# Redesigning a minibinder for a staphylococcal nuclease-related protein

The target is a nuclease-related domain-containing protein from Staphylococcus.

Target sequence: MYDLKEPRQIDHMVICDYGIYIFETKYWEGDIYYNISKESLKDTKHELLNRYIFYKQDENEHQTFVLKLNDNGEIEYRNNGNPYKQIFKTMKILNDFLDNQYFINSIIYFNYHNDKYHFIDGTAKNNGIVGVNQKENLYNLLKNRMESFNFEKLKEQQIEYLEQKFKNYKYNLTHRR

Starting binder sequence: MAAYARISRRGRDINVYVSDDDDDDWRRFEIEVGDMKVIIYQSDDDDDDDIVLQFIDLVADLAADWEFESDDWRRRRRR

Every structure and binding outcome here comes from prediction rather than measurement.

## Variant 1

Changing the binder by Asp25→Tyr/Trp26→Tyr/Gln54→Glu lowers predicted affinity relative to the starting sequence, our first working design. In the binder's helix, Gln54 hydrogen bonds to the target's backbone and rests against target Leu138 and Tyr139. Glu54 only grazes that patch, perhaps because its charged side chain cannot donate a hydrogen bond.

On the binder's third strand, Tyr25 leans on target Thr174, while Tyr26 trades tryptophan's contact with target Asp11 for a hydrogen bond to the backbone of target Ile10. No single change can be blamed, and none is kept.

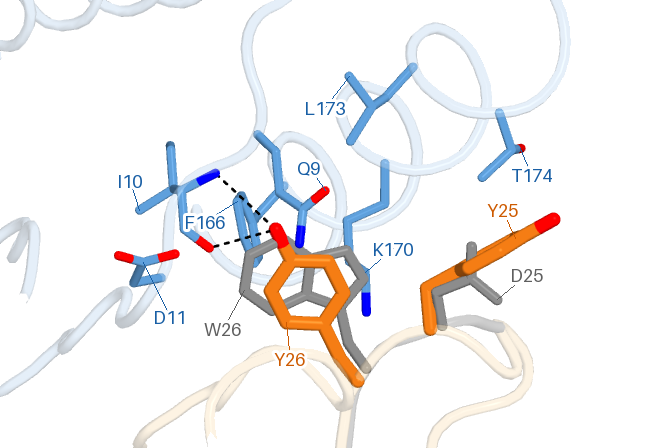
Trp26→Tyr and Asp25→Tyr near target Ile10, Phe166, Lys170 and Thr174, with old side chains in gray, new ones in orange and target residues in blue. The close-ups each come from a single predicted structure, whose polar contacts are dashed; the description keeps to bonds found in a majority of the models.

## Variant 2

The modeled complex suggests that Arg10→Thr/Asp25→Ser loosens binding. The binder's Arg10, in a loop, only brushes target Tyr139, as Asp25 does target Thr174. Neither shorter replacement keeps a steady contact, and binder Trp26 slips off target Asp11. These small differences do not clearly explain the decline.

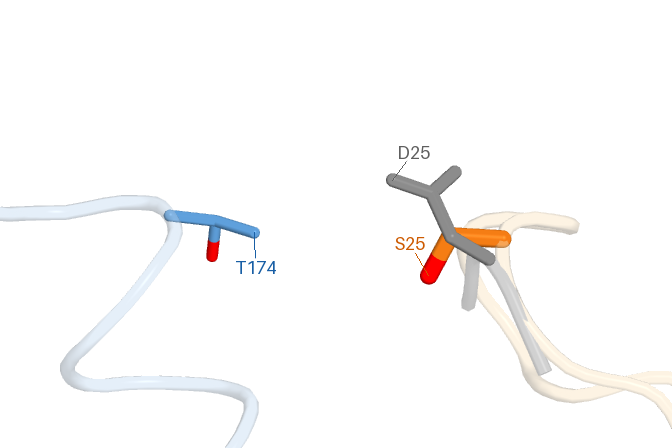
Asp25→Ser beside target Thr174.

## Variant 3

With Trp26→Tyr/Ile51→Ala, the binder is predicted to hold the target far less firmly. In the working design, the helix residue Ile51 sits against target His12 and Phe23, and alanine's lone methyl group would probably leave a gap there. The variant cannot be placed reliably on the target, however, so there are no new contacts to support that idea or separate the two changes.

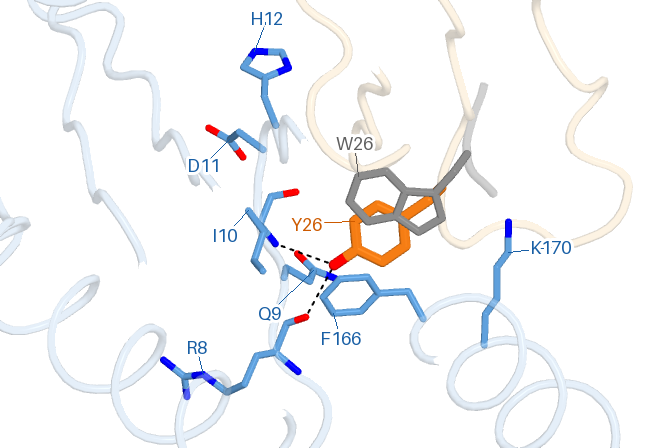
Trp26→Tyr with target Ile10, Asp11, Phe166 and Lys170.

## Variant 4

According to the structural model, Trp26→Lys/Gln54→Leu/Leu58→Val decreases binding. The broad ring of binder Trp26 lies against target Asp11, Phe166 and Lys170, whereas the flexible lysine finds no lasting partner. In the helix, Leu54 stays in contact but cannot supply glutamine's hydrogen bonding, and Val58 touches the same target residues as leucine. The missing ring and amide are both plausible costs.

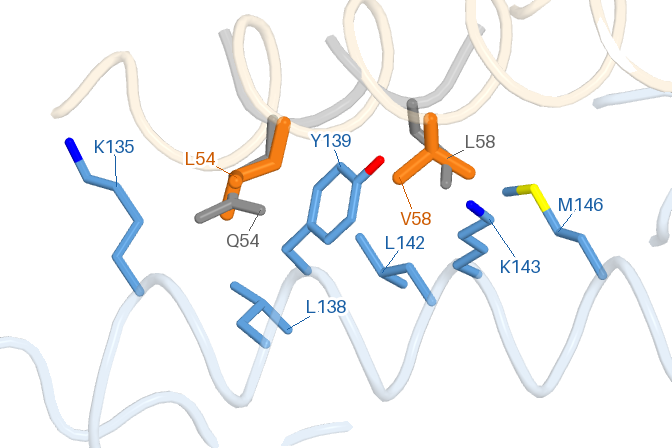
Leu58→Val and Gln54→Leu facing target Lys135, Leu138, Tyr139 and Leu142.

## Variant 5

The set Asp48→Ser/Asp50→Ser/Phe55→Leu underperforms the working design in predicted binding. The binder's Asp48, in a loop, hydrogen bonds to target Tyr27 and Asn111, and its Asp50, in the helix, forms a salt bridge with target Lys135. The short, neutral serines keep none of this.

The binder also shifts, leaving Leu55 on target His12 and Phe23, away from phenylalanine's other partners, target Val14, Leu142 and Met146. Losing polar anchors and hydrophobic bulk together may unseat the helix.

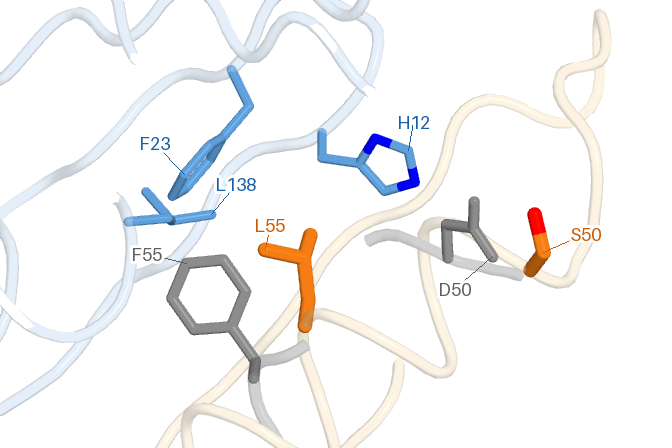
Phe55→Leu and Asp50→Ser with target His12, Phe23 and Leu138, the old binder overlaid on the new pose.

## Variant 6

For Asp25→Glu/Leu58→Met, the predicted verdict is a large loss. Binder Glu25 reaches target Thr174, but the helix gives up much more. Its Leu58 nestles among target Tyr139, Leu142, Lys143 and Met146, while Met58 meets only target Leu138. Binder Gln54 also loses its hydrogen bond to target Tyr139. A branched leucine may seat the helix better than a flexible methionine, though the change is not tested alone.

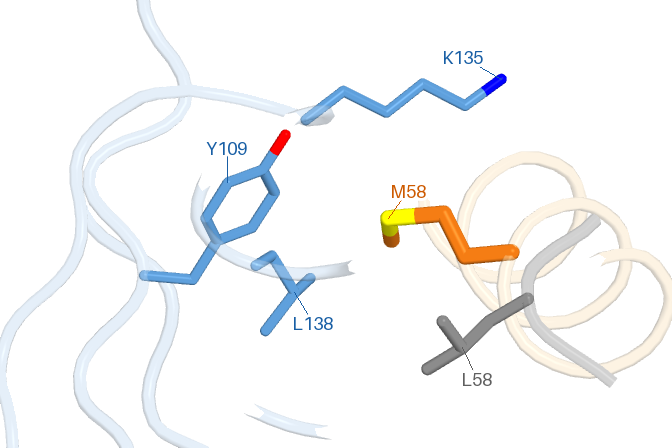
Leu58→Met near target Tyr109, Lys135 and Leu138, the old binder overlaid on the new pose.

## Variant 7

Tyr41→Arg/Asp48→Glu brings a steep decline in predicted affinity. Tyr41, on the binder's fourth strand, pairs backbone to backbone with target Met13, hydrogen bonds to target Glu163 and lies against target Phe166 and Lys170. Arginine would replace the ring with a positive charge near that lysine, and the longer Glu48 might disturb the binder loop's hydrogen bonds. Both ideas are conjecture, since the variant yields no trustworthy complex.

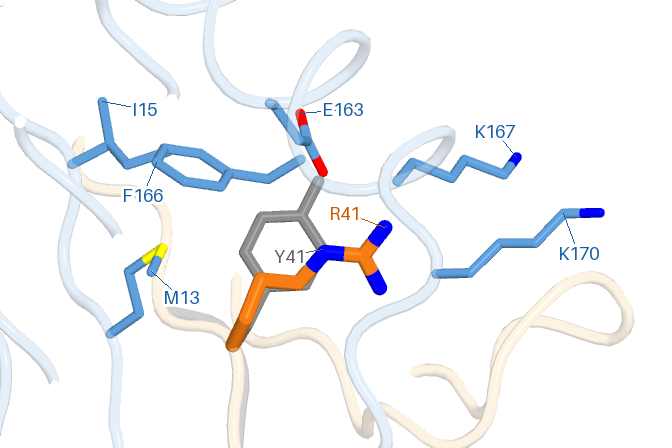
Tyr41→Arg with target Met13, Glu163, Phe166 and Lys170.

## Variant 8

The modeled complex suggests that Trp26→Phe/Gln54→Glu greatly loosens binding. Binder Phe26 retains target Lys170 but loses target Asp11 and Phe166. Binder Glu54 touches target Tyr139 without glutamine's hydrogen bonding. As in variant 1, the lost amide may matter, and here the ring at position 26 also lacks any group that could form a hydrogen bond.

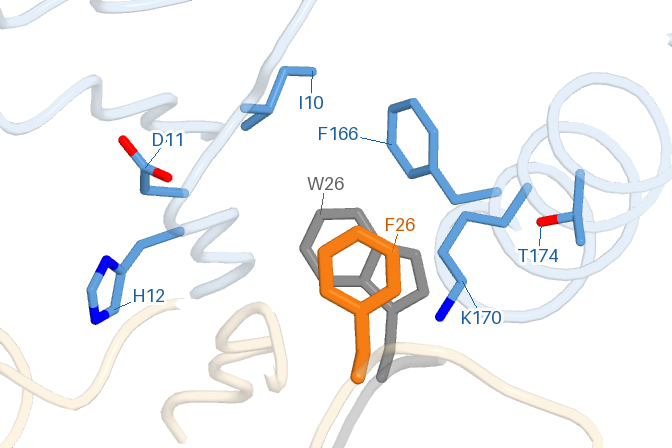
Trp26→Phe near target Asp11, Phe166 and Lys170.

## Variant 9

With Trp26→Tyr/Ile40→Val, the binder is expected to hold the target less firmly. Its Tyr26 hydrogen bonds to the backbone of target Ile10 but leaves target Phe166 and Lys170. On the fourth strand, the smaller Val40 still touches target Val14, while nearby binder Gln42 loses its hydrogen bond to target His12. Thinner packing at either changed position could be responsible. The starting sequence remains the working design.

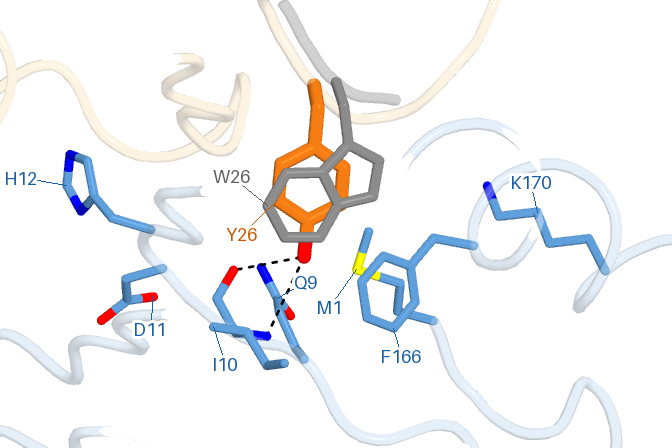
Trp26→Tyr among target Ile10, His12, Phe166 and Lys170.

## Variant 10

According to the structural model, Asp25→Tyr/Lys37→Leu/Val59→Phe increases binding. In the binder's helix, Val59 has no steady partner, but Phe59 reaches target Val14, Phe23 and Leu142, a hydrophobic cluster well suited to an aromatic ring. Binder Tyr25 spreads over target Lys170, Thr174 and His175. On the fourth strand, Leu37 replaces lysine's glancing contacts with a backbone hydrogen bond to target Asp17.

The binder settles into a shifted pose. Burying Phe59 is an attractive explanation for the gain, but the credit belongs to the set, and all three changes enter the working design.

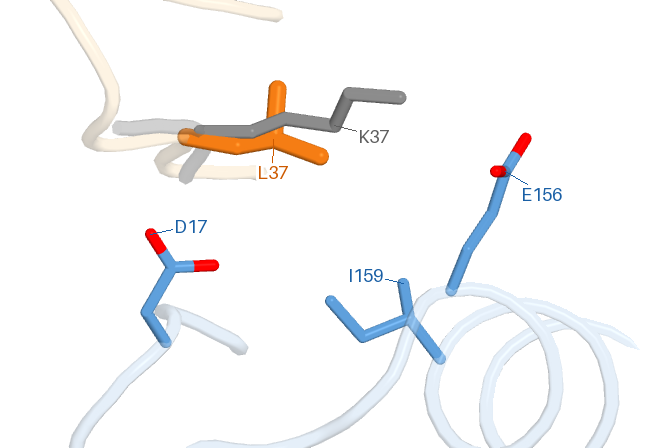
Lys37→Leu beside target Asp17, Glu156 and Ile159.

## Variant 11

The set Tyr41→Phe/Phe55→Val/Asp65→Glu falls far short of the new working design in predicted binding. Binder Phe41 preserves the strand pairing but has no hydroxyl to bond with target Glu163. Binder Val55 keeps target His12 while losing target Phe23 and Tyr109. Farther along the helix, Glu65 adds a salt bridge to target Lys143, apparently too little to offset the missing hydroxyl and ring.

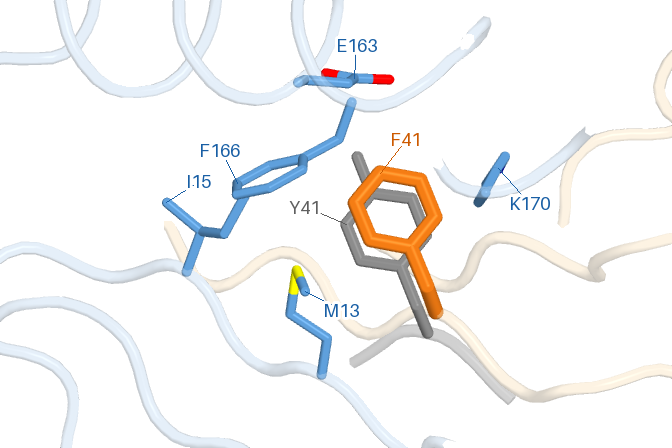
Tyr41→Phe with target Met13, Glu163, Phe166 and Lys170.

## Variant 12

For Trp26→Tyr/Asp65→Leu, the predicted verdict is a gain. In the working design, binder Trp26 touches target Met13 and Lys170 and hydrogen bonds to the backbone of target Phe166. Tyr26 bonds instead to the backbone of target Ile10, with its ring against target Phe166 and Lys170. Binder Leu65 gives up aspartate's hydrogen bond to target Tyr139 and rests on target Lys143, whose long carbon chain can suit a nonpolar neighbor.

Tyr26 also appears in losing variants 1, 3 and 9, so either its value depends on context or the accompanying changes decide these outcomes. Both changes are carried forward.

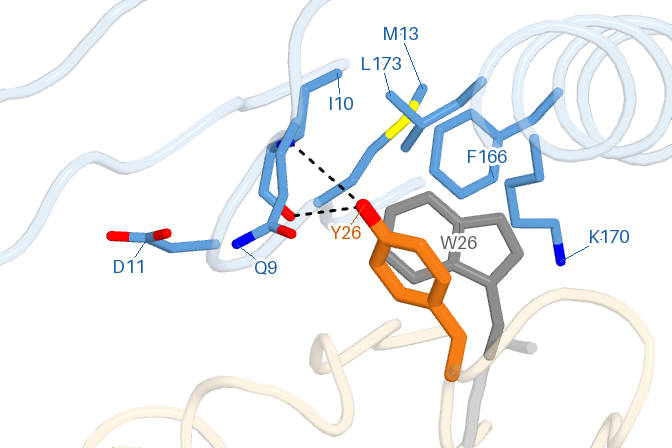
Trp26→Tyr near target Ile10, Met13, Phe166 and Lys170.

## Variant 13

Val38→Leu/Ile40→Leu sharply reduces predicted affinity. Both fourth-strand residues keep their partners, target Cys16 and Val14 respectively, and Leu38 adds target Val14 while Leu40 adds target His12. Yet binder Leu37 loses its hydrogen bond to target Asp17, and binder Phe59 parts from target Tyr21. Valine and isoleucine branch next to the backbone and favor strands, so the leucines may fit this paired strand poorly despite touching more of the target.

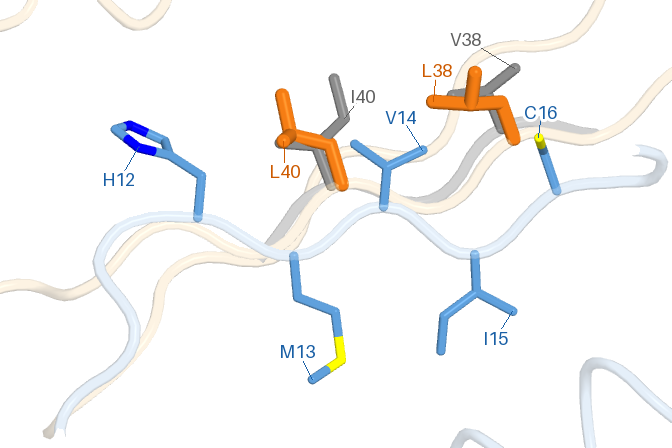
Val38→Leu and Ile40→Leu opposite target His12, Val14 and Cys16.

## Variant 14

The modeled complex suggests that Ile40→Val/Tyr41→Leu/Leu62→Ala loosens binding severely. Binder Val40 stays on target Val14, but Leu41 loses tyrosine's hydrogen bond and packing with target Glu163. In the helix, Leu62 covers target Tyr139, Leu142, Lys143 and Met146, whereas Ala62 scarcely reaches the last of these. The binder shifts, plausibly because strand and helix lose support at once.

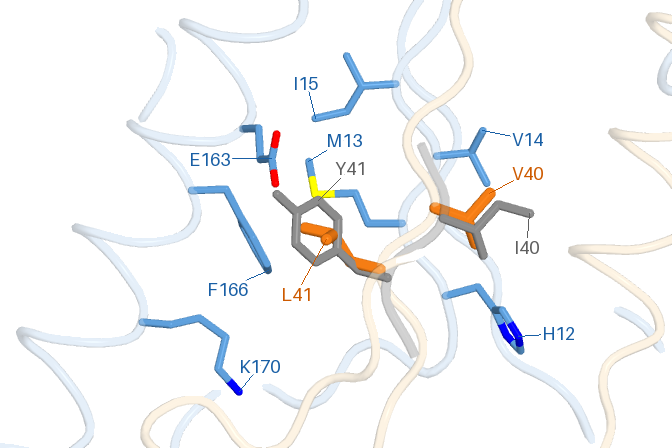
Tyr41→Leu and Ile40→Val with target Met13, Val14, Glu163 and Phe166.

## Variant 15

With Asp21→Glu/Phe55→Leu/Leu58→Ile, the binder is predicted to hold the target about as firmly as before. Glu21, on its second strand, drops aspartate's salt bridge with target Lys170. Binder Leu55 retains only target His12 and Phe23, and Ile58 keeps leucine's partners except target Leu142.

New hydrogen bonds, from binder Tyr26 to target Gln9 and binder Asp50 to target Asn111, may compensate. Binder Phe59, absent in variant 5, might also make Leu55 easier to tolerate. The working design stays as it is.

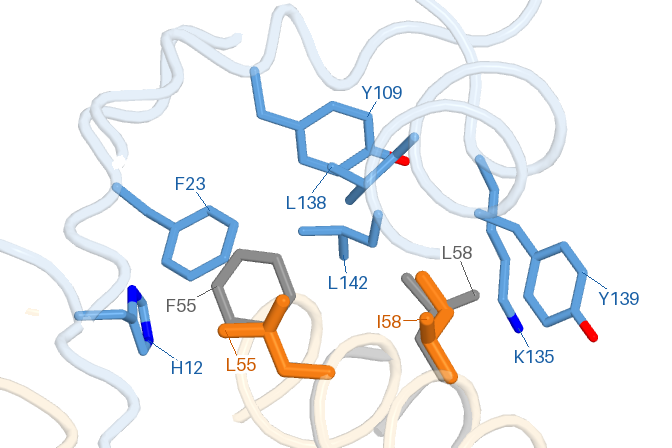
Phe55→Leu and Leu58→Ile facing target His12, Phe23, Leu138 and Leu142.

## Variant 16

According to the structural model, Leu37→Lys/Val38→Ile decreases binding. With lysine back at binder position 37, the backbone hydrogen bond to target Asp17 disappears. Binder Ile38 touches target Cys16 just as valine does, but binder Met36 loses target Asp17 and Phe59 loses target Tyr21. The same losses occur in variant 13, suggesting that extra bulk at position 38 may displace this end of the strand, although the lysine could also contribute. Neither change is kept.

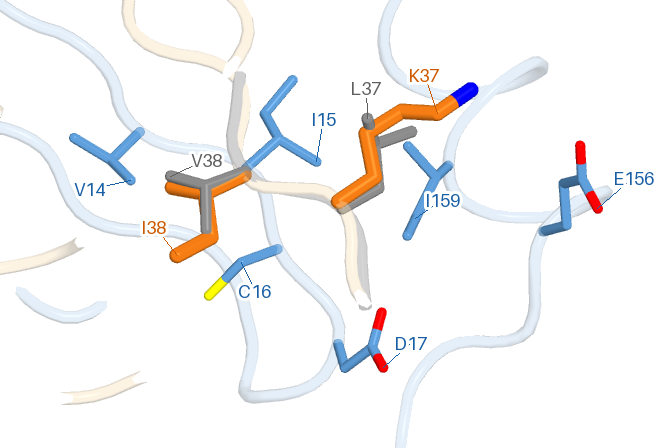
Leu37→Lys and Val38→Ile beside target Ile15, Cys16 and Asp17.

## The final design and what the target wants

The best design is variant 12, which carries Asp25→Tyr/Trp26→Tyr/Lys37→Leu/Val59→Phe/Asp65→Leu and is predicted to bind better than the starting sequence.

Final binder sequence: MAAYARISRRGRDINVYVSDDDDDYYRRFEIEVGDMLVIIYQSDDDDDDDIVLQFIDLFADLAALWEFESDDWRRRRRR

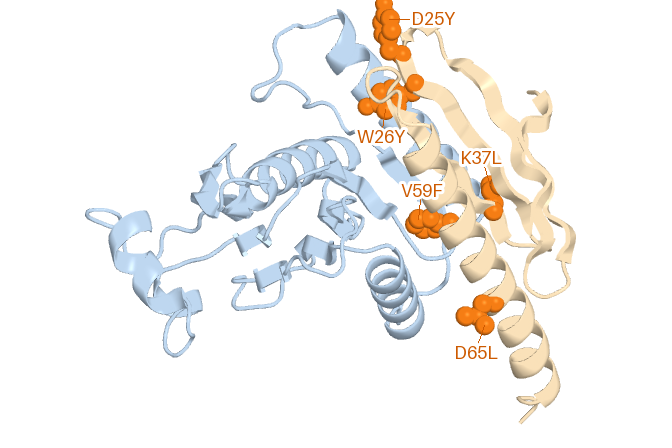
The final complex, with the target in pale blue, the binder in pale orange and side chains that differ from the start as orange spheres.

The predictions favor a binder strand whose Ile39, Tyr41 and Ser43 pair with the backbone of target Ile15, Met13 and Asp11. Tyrosine suits position 41, offering a ring to target Phe166 and a hydroxyl to target Glu163. Along the same strand, the preferred combination is Leu37 with the beta-branched Val38 and Ile40. On the third strand, the best design has Tyr25 against target Thr174, and position 26 favors an aromatic side chain that can also donate a hydrogen bond.

In the binder's helix, the predictions favor large hydrophobic residues: Ile51, Phe55, Leu58, Phe59 and Leu62 cover the surface around target His12, Phe23, Leu138, Leu142 and Met146. Binder Gln54 supplies hydrogen bonds, in the final pose to target Tyr109 and Asn111, and binder Leu65 extends the packing along target Lys143.

Because the changes come in sets, warnings about individual residues are inferences. Still, the predictions disfavor variants that shrink binder positions 51 or 62 to alanine or 55 to valine, replace Tyr41 or Gln54, enlarge Val38, or put lysine at 26 or methionine at 58.